# Side-chain substitutions in a nanobody designed against a pectinesterase inhibitor domain

A surface that mixes carboxylates with nonpolar side chains poses a chemical problem: a binder must cover the nonpolar area while compensating any charged group it shields from water. The largely helical site studied here, on a pectinesterase inhibitor domain-containing protein from the 50 kb inversion clade, was such a surface. All structures and outcomes below are model predictions rather than experimental results.

Target sequence: MEHSTKLFWALVLCVAVMAHQTTALEILKGTNPLIGEVTLRGKSLIDKVCTLSPSRDICVQVLSSDPVKSPNANLKDLAIISLRFAATNASDILTDAKILIDDDNLDPDVQQGLADCKENILDAESQLEDTIAALMVDSEVDAQLWLKAALAAIDTCDASIPGDDDVLSVKSAIFRKLCNIATAVNKLLVNPTKL

Starting nanobody (VHH, 125 residues): EVQLVESGGGLVQAGGSLRLFCAASGFTGHAGDMAWLRQAPGKRREWVAYISTGFNTLYADSVRDRFTISRDNAKNTVSLQMNSLKPEDTAIYFCAADFRLFFEDTRSGQGPTHWGQGTQVTVSS

Co-folded model of the target and the binder:
Amino acid sequence: MEHSTKLFWALVLCVAVMAHQTTALEILKGTNPLIGEVTLRGKSLIDKVCTLSPSRDICVQVLSSDPVKSPNANLKDLAIISLRFAATNASDILTDAKILIDDDNLDPDVQQGLADCKENILDAESQLEDTIAALMVDSEVDAQLWLKAALAAIDTCDASIPGDDDVLSVKSAIFRKLCNIATAVNKLLVNPTKL
Amino acid sequence: EVQLVESGGGLVQAGGSLRLFCAASGFTGHAGDMAWLRQAPGKRREWVAYISTGFNTLYADSVRDRFTISRDNAKNTVSLQMNSLKPEDTAIYFCAADFRLFFEDTRSGQGPTHWGQGTQVTVSS
């Protein structure tokens, strides 16, 4: 009887605390809609950001990809998550380019194009690392500039290889989408009032 | 064998200028991304300036607009122009090669694989 009464009041208190927290948050949002947007984190922030970003389905997958950080990520965390995802993709493209260059049966123009592309993928990867470093010291404008440089480098890689459909074009198209997602997130970091 | 040799340190009055140099040798190709770090007496080593192989630069807030990092990839050298020096800039300055990202976020000892022996900078009042 006493044990059941204590358990009952413990459950009532827990429900009352949860209801009070929910009600306070709803009242604040009702009086100032921007208060809710300022406190967004994790899944709610990812969903909001990805409505403002290109390739919404890929955006959600990318920004949710860090099992440790994504569940409670703020905007800076999401920018870094997207950049690390893009850097891994650039490393995968670089690996493929190195393998393809070693084929002695390649057309000489294709082999030279792949060598030029390899150098541009290295530059893109370096620019993404610099972009992350810029964010770590709160230089968000530099991060935007160097992220654009990474995107330009992969465009140069594609242009260096003869033909419309090169052996790397599928992966480079994915890389552009990843950089565009990272660009959208970083623009929101520079001007967060657009959330 | 990889070696980094710093030079250009010395004694200077507050408001003065110094230029530090670092020569890197023993690398196959570039020395990678490079940085200057410093260690004041009784303090931990701190990052000061960073320069990528592509010439992107970042500076610690305490030295922004006073210090300028530059590099010559053909000679594998990096330099630090230090203007408007303050007594708090007094430290041993270290050149770092193959310096990796997250220099603010990385744990100590997991940064660059190569360090110089340092050059002393002393700024008197």

Residues are numbered sequentially along each chain, without an antibody numbering scheme. Each variant was made from, and compared with, the baseline, meaning the best design up to that point. Substitutions always refer to the binder, whose three recognition loops are called CDR1, CDR2 and CDR3.

## 1. Thr53→Tyr

Engineered into the starting design, Thr53→Tyr loosened predicted binding. The CDR2 threonine had only grazed target Ser126, and the variant could not be placed reliably on the target. A large aromatic ring may have been hard to accommodate at this edge of the site.

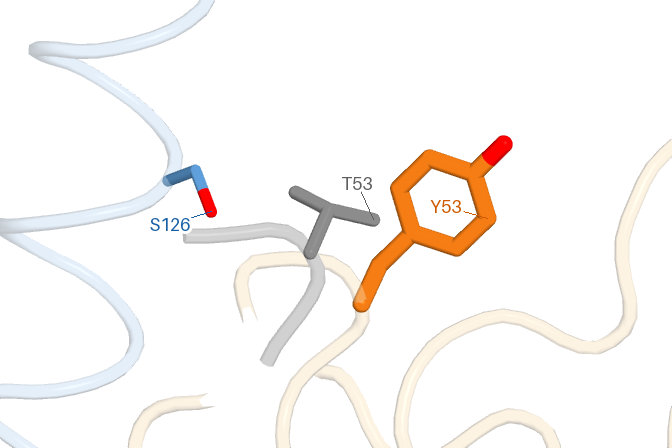
Thr53→Tyr near target Ser126, with the old side chain in gray, the new one in orange and the target in blue. Dashes in these pictures mark polar contacts in a single prediction; the description keeps to bonds found in a majority of the models.

## 2. Asn56→Ile

Carrying Asn56→Ile, the binder formed a weaker modelled interaction than the baseline. This CDR2 asparagine had hydrogen-bonded to target Gln127, Asp130 and Trp146 while resting against the tryptophan. The variant had no well-defined binding mode, plausibly because an isoleucine side chain cannot form hydrogen bonds.

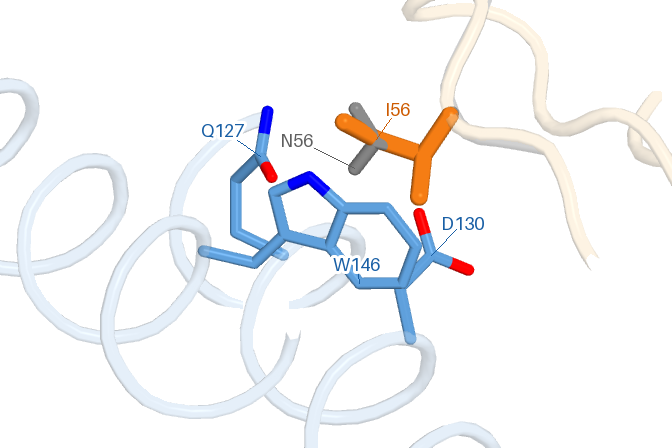
Asn56→Ile laid onto the baseline pose, with target Gln127, Asp130 and Trp146.

## 3. Glu104→Arg

Glu104→Arg was expected to lower affinity sharply. The CDR3 glutamate had made only marginal contact with target Met136, yet reversing its charge left no dependable model of the complex. The contacts did not explain so large a loss.

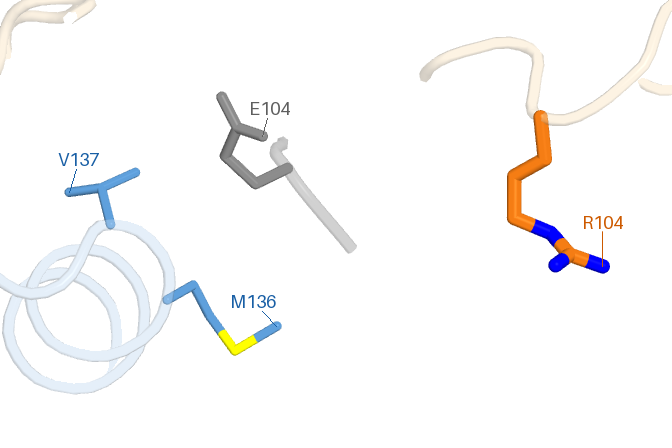
Glu104→Arg laid onto the baseline pose, with target Met136 and Val137.

## 4. Ser52→Arg

Given Ser52→Arg, predicted binding dropped steeply. The CDR2 serine had hydrogen-bonded to target Asp130, and the variant's placement was uncertain. Although arginine can pair with a carboxylate, it was probably too long for a position from which a short hydroxyl already reached its partner.

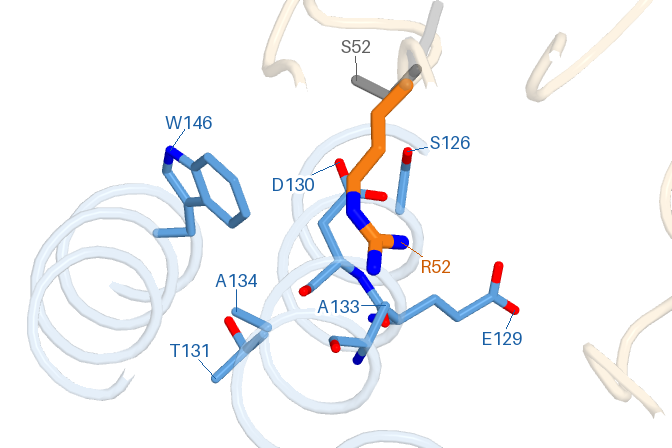
Ser52→Arg laid onto the baseline pose, among target residues including Glu129, Asp130 and Trp146.

## 5. Leu58→Tyr and Phe102→Arg

The computed grip of the variant with Leu58→Tyr and Phe102→Arg loosened greatly. In CDR2, Leu58 had covered target Ala133, Ala134, Val137 and Trp146, while Phe102 in CDR3 had lain against target Met136. No reliable pose emerged. Adding polarity at two nonpolar contacts was a likely cause, but the individual effects could not be separated.

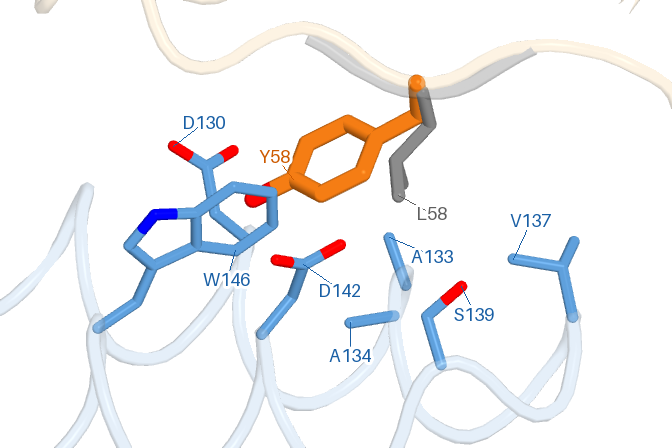
Leu58→Tyr laid onto the baseline pose, among target residues including Ala133, Ala134, Val137 and Trp146.

## 6. Asp33→Ser

Introduced into the still unchanged starting design, Asp33→Ser tightened predicted binding greatly. The CDR1 aspartate had held a negative charge close to target Glu129 and Asp130. The neutral serine merely brushed Asp130, and binder Arg100 gained packing against Glu129. Because serine itself made so little contact, relief of charge repulsion was the likeliest explanation. This variant became the baseline.

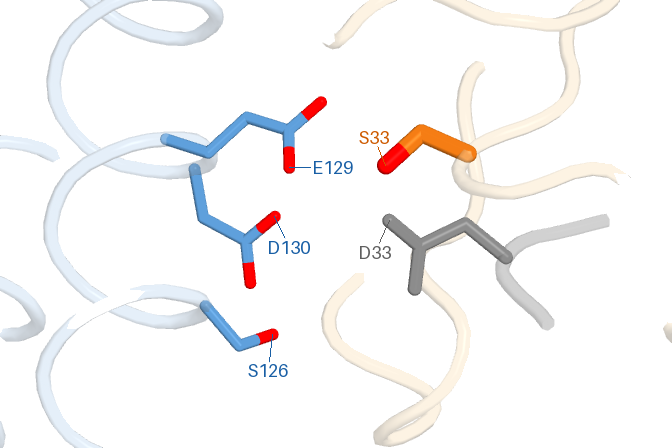
Asp33→Ser with target Ser126, Glu129 and Asp130.

## 7. Thr57→Arg and Gly109→Ala

With Thr57→Arg and Gly109→Ala, the binder formed a stronger modelled interaction than the baseline. Position 57 in CDR2 only skimmed target Trp146 before and after, and position 109 in CDR3 had no persistent target contact in either form. The pose shifted. Positive charge might suit the acidic site, and alanine might stiffen the loop, but the contacts established neither explanation. Both substitutions were carried forward.

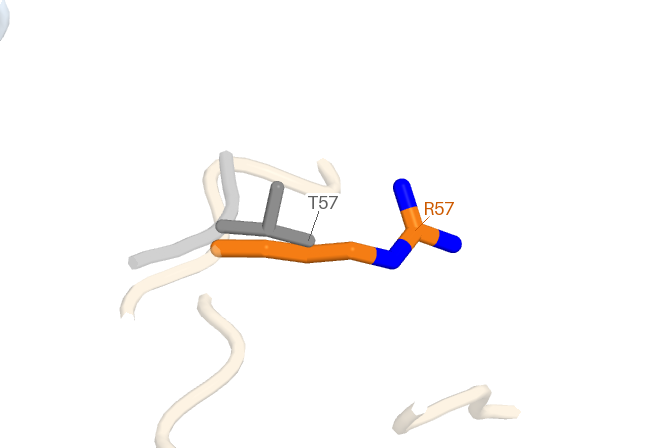
Thr57→Arg, with no target residue close enough to be drawn.

## 8. Phe103→Pro

Phe103→Pro was expected to reduce affinity. In the baseline, this CDR3 phenylalanine lay against target Met136, whereas proline made no lasting contact. The binder moved, and its Tyr50 lost packing against target Asp130. Both the missing ring and proline's restricted backbone may have contributed.

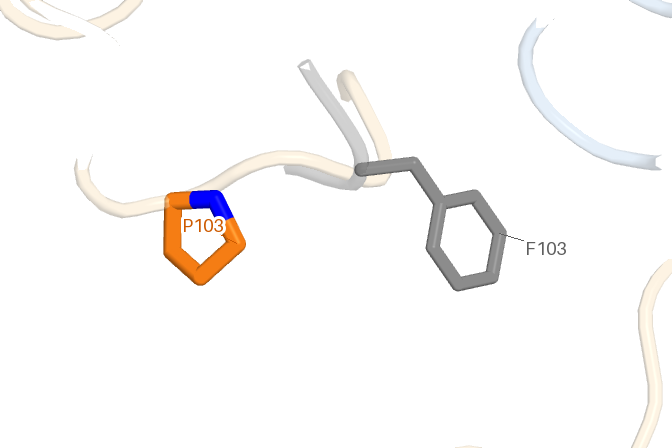
Phe103→Pro, with the baseline binder laid onto the new pose and no target residue near enough to show.

## 9. Phe103→Ala and Arg107→Asn

With Phe103→Ala and Arg107→Asn, computed binding fell. In an altered pose, alanine replaced the packing against target Met136 with a glancing contact to target Arg84. Position 107, also in CDR3, had no consistent partner before or after. Neither substitution was isolated, but the result agreed with the proline variant in suggesting that the Phe103 ring was useful.

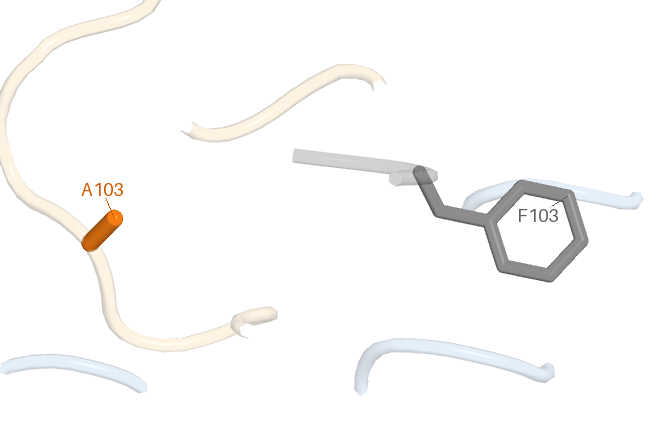
Phe103→Ala, with the baseline binder laid onto the new pose and no target residue within drawing range.

## 10. Tyr50→Trp

The predicted hold of the Tyr50→Trp variant weakened substantially. The CDR2 tyrosine had lain against target Asp130 and Ala133 and hydrogen-bonded to the aspartate. Tryptophan kept the packing but lost the bond. As the pose changed, binder Leu101 and Phe102 gained contacts with target Val137 and Met136, respectively. These did not compensate, suggesting that the tyrosine's hydroxyl or its fit mattered more than added nonpolar contact.

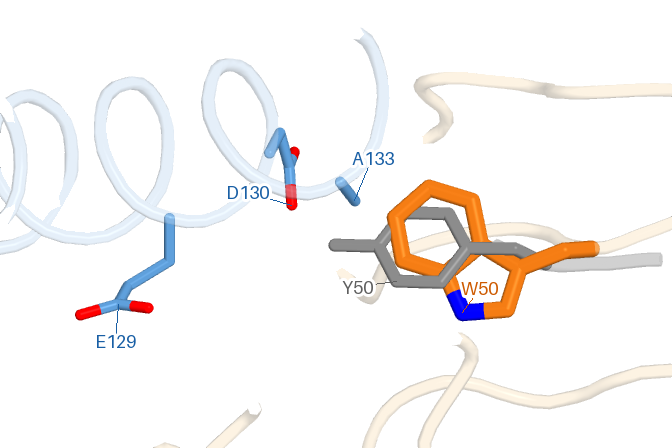
Tyr50→Trp with target Glu129, Asp130 and Ala133.

## 11. Arg100→Trp

Built into the baseline, Arg100→Trp loosened modelled binding. This CDR3 arginine had formed a salt bridge with target Glu129 in the starting design, but by now met it only lightly. Tryptophan found no stable contact, and the binder shifted. The positive charge may still have helped near the acidic patch, since electrostatic attraction extends beyond direct contact.

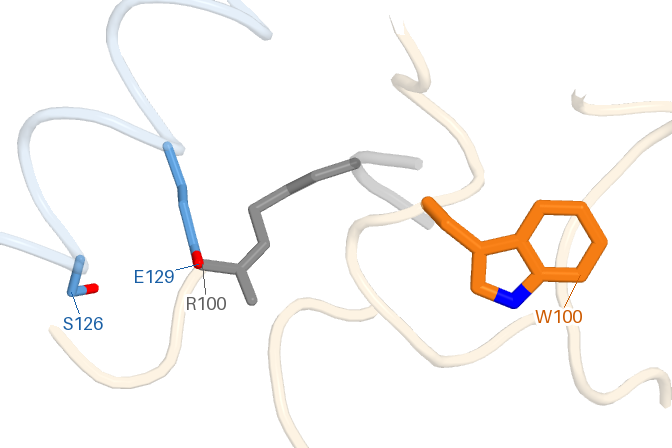
Arg100→Trp with target Ser126 and Glu129.

## 12. Leu101→Phe

Bearing Leu101→Phe, the binder made a stronger predicted interaction than the baseline. Neither side chain at this CDR3 position engaged the target consistently. The pose changed, however, and binder Phe99 gained packing against target Glu129, Ile132 and Ala133. The benefit therefore appeared indirect, perhaps arising from a loop arrangement that presented Phe99 to the helix. This variant became the baseline.

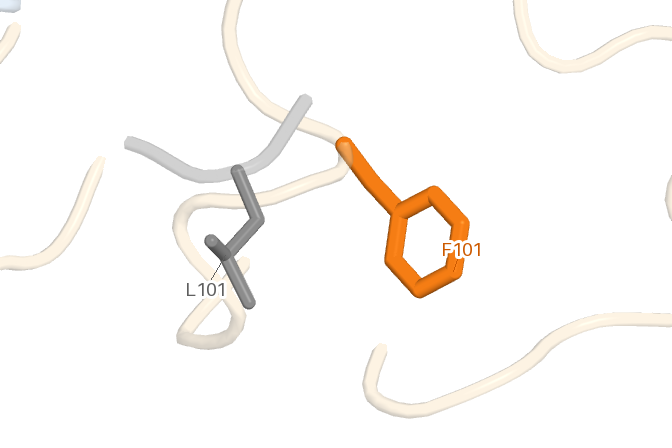
Leu101→Phe, with the previous binder laid onto the new pose and no target residue close enough to appear.

## 13. Phe99→Val

Phe99→Val was expected to lower affinity. The ring had spanned target Glu129, Ile132, Ala133 and Met136, along one face of a helix. Valine maintained none of these contacts, the pose moved, and binder Ser33 lost the hydrogen bond it made to Glu129 in the baseline. The short, branched side chain probably lacked the necessary reach.

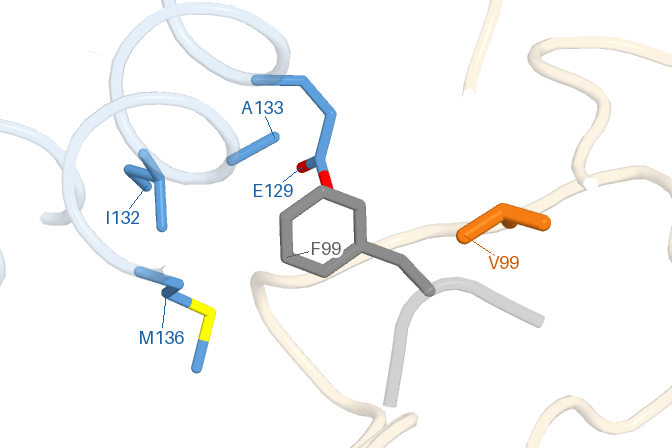
Phe99→Val with target Glu129, Ile132, Ala133 and Met136.

## 14. Ser52→Thr and Asn56→Ile

Given Ser52→Thr and Asn56→Ile, modelled binding dropped sharply. Both original CDR2 residues had hydrogen-bonded to target Asp130, and the asparagine also to target Gln127 and Trp146. The variant could not be positioned with confidence. Isoleucine had already been unfavorable alone on an earlier baseline. Threonine retains a hydroxyl and adds a methyl group, but its share of the loss remained unknown.

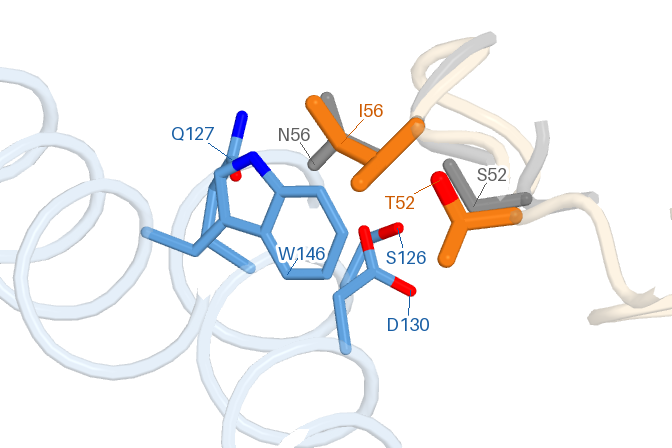
Ser52→Thr and Asn56→Ile laid onto the baseline pose, with target Ser126, Gln127, Asp130 and Trp146.

## 15. Phe99→Leu

The computed grip of the Phe99→Leu variant loosened. Of the ring's broad packing, leucine retained only a faint contact with target Glu129, and binder Ser33 again lost its hydrogen bond. Binder Phe101 gained packing against target Arg84 and Ile132, and binder Glu104 formed a salt bridge with Arg84, without offsetting the loss. Together with the valine result, this suggested that position 99 needed the size or flat shape of the ring as well as hydrophobicity.

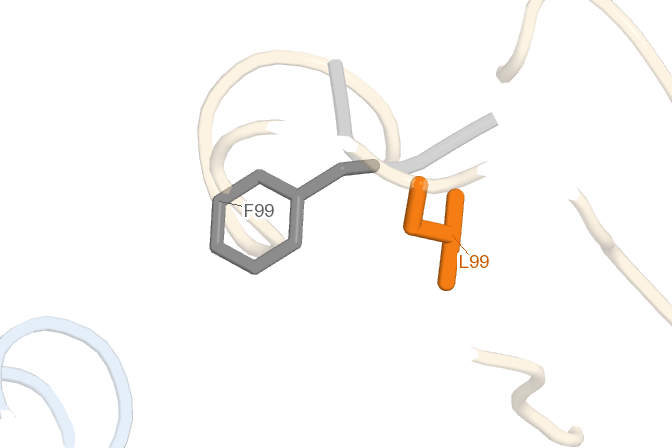
Phe99→Leu, with the baseline binder laid onto the new pose and no target residue near enough to draw.

## 16. Asn56→Glu

Placed in the baseline, Asn56→Glu greatly weakened predicted binding. The asparagine had hydrogen-bonded to target Gln127, Asp130 and Trp146 and nestled against the latter two. The variant gave no trustworthy pose. Glutamate lacks the amide's hydrogen-bond donor, as isoleucine did, and would probably also be repelled by Asp130.

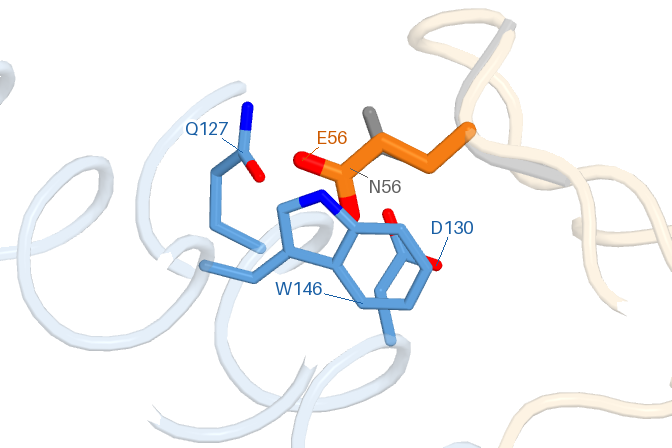
Asn56→Glu laid onto the baseline pose, with target Gln127, Asp130 and Trp146.

## 17. Leu58→Ile

Carrying Leu58→Ile, the binder formed a far weaker modelled interaction than the baseline. Isoleucine still met target Ala133, Ala134, Val137 and Trp146, but no longer Asp142. As the pose shifted, binder Ser33 lost its hydrogen bond to target Glu129, and binder Phe99 and Phe103 lost packing against target Met136 and Val137, respectively. Moving the side-chain branch closer to the backbone apparently reseated the binder enough to disturb the other loops.

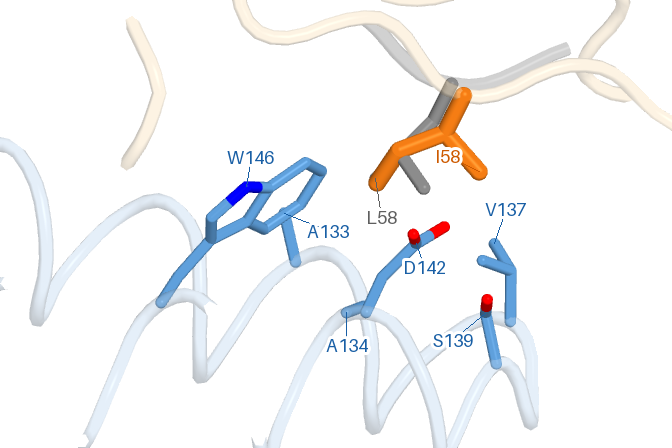
Leu58→Ile among target residues including Ala133, Val137, Asp142 and Trp146.

## The final design and the preferences of the site

The best design was variant 12, which combined Asp33→Ser, Thr57→Arg, Leu101→Phe and Gly109→Ala. It was predicted to bind far better than the starting nanobody, and its interface was modelled with confidence.

Final sequence: EVQLVESGGGLVQAGGSLRLFCAASGFTGHAGSMAWLRQAPGKRREWVAYISTGFNRLYADSVRDRFTISRDNAKNTVSLQMNSLKPEDTAIYFCAADFRFFFEDTRSAQGPTHWGQGTQVTVSS

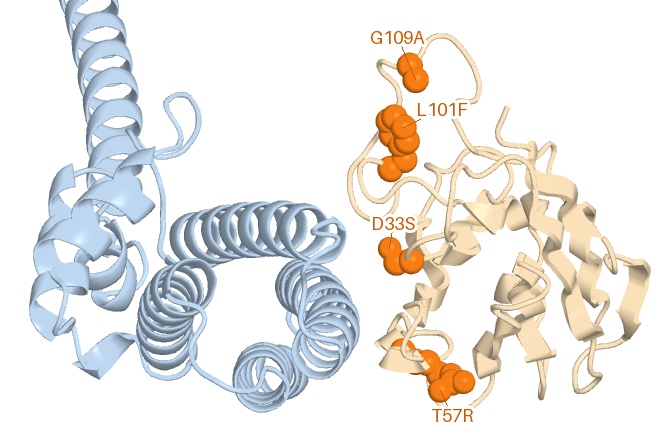
The final complex, with the target in pale blue, the binder in pale orange and the side chains that differ from the start as orange spheres.

At the acidic part of the site, the predictions favored neutral hydrogen-bond donors of suitable size. Binder Tyr50, Ser52 and Asn56 converged on target Asp130, with the asparagine also bonding to target Gln127 and Trp146, while binder Ser33 engaged target Glu129.

At the nonpolar part, they favored closely fitted hydrophobic side chains. Binder Leu58 covered the patch around target Ala133, Ala134, Val137 and Trp146, and the binder's framework Trp47 also met Val137. The rings of binder Phe99 and Phe103 together lined the target helix from Glu129 to Val137. In supporting roles, the predictions favored binder Arg100, Phe101 and the Arg57 and Ala109 pair.

The models argued against a carboxylate at binder position 33 or 56, loss of hydrogen bonding at 50 or 56, bulky replacements at 52 or 53, removal of the ring at 99 or 103, and charge reversal at 104. Even isoleucine for leucine at 58 was disfavored, suggesting that this target called for matching shape as well as matching chemistry.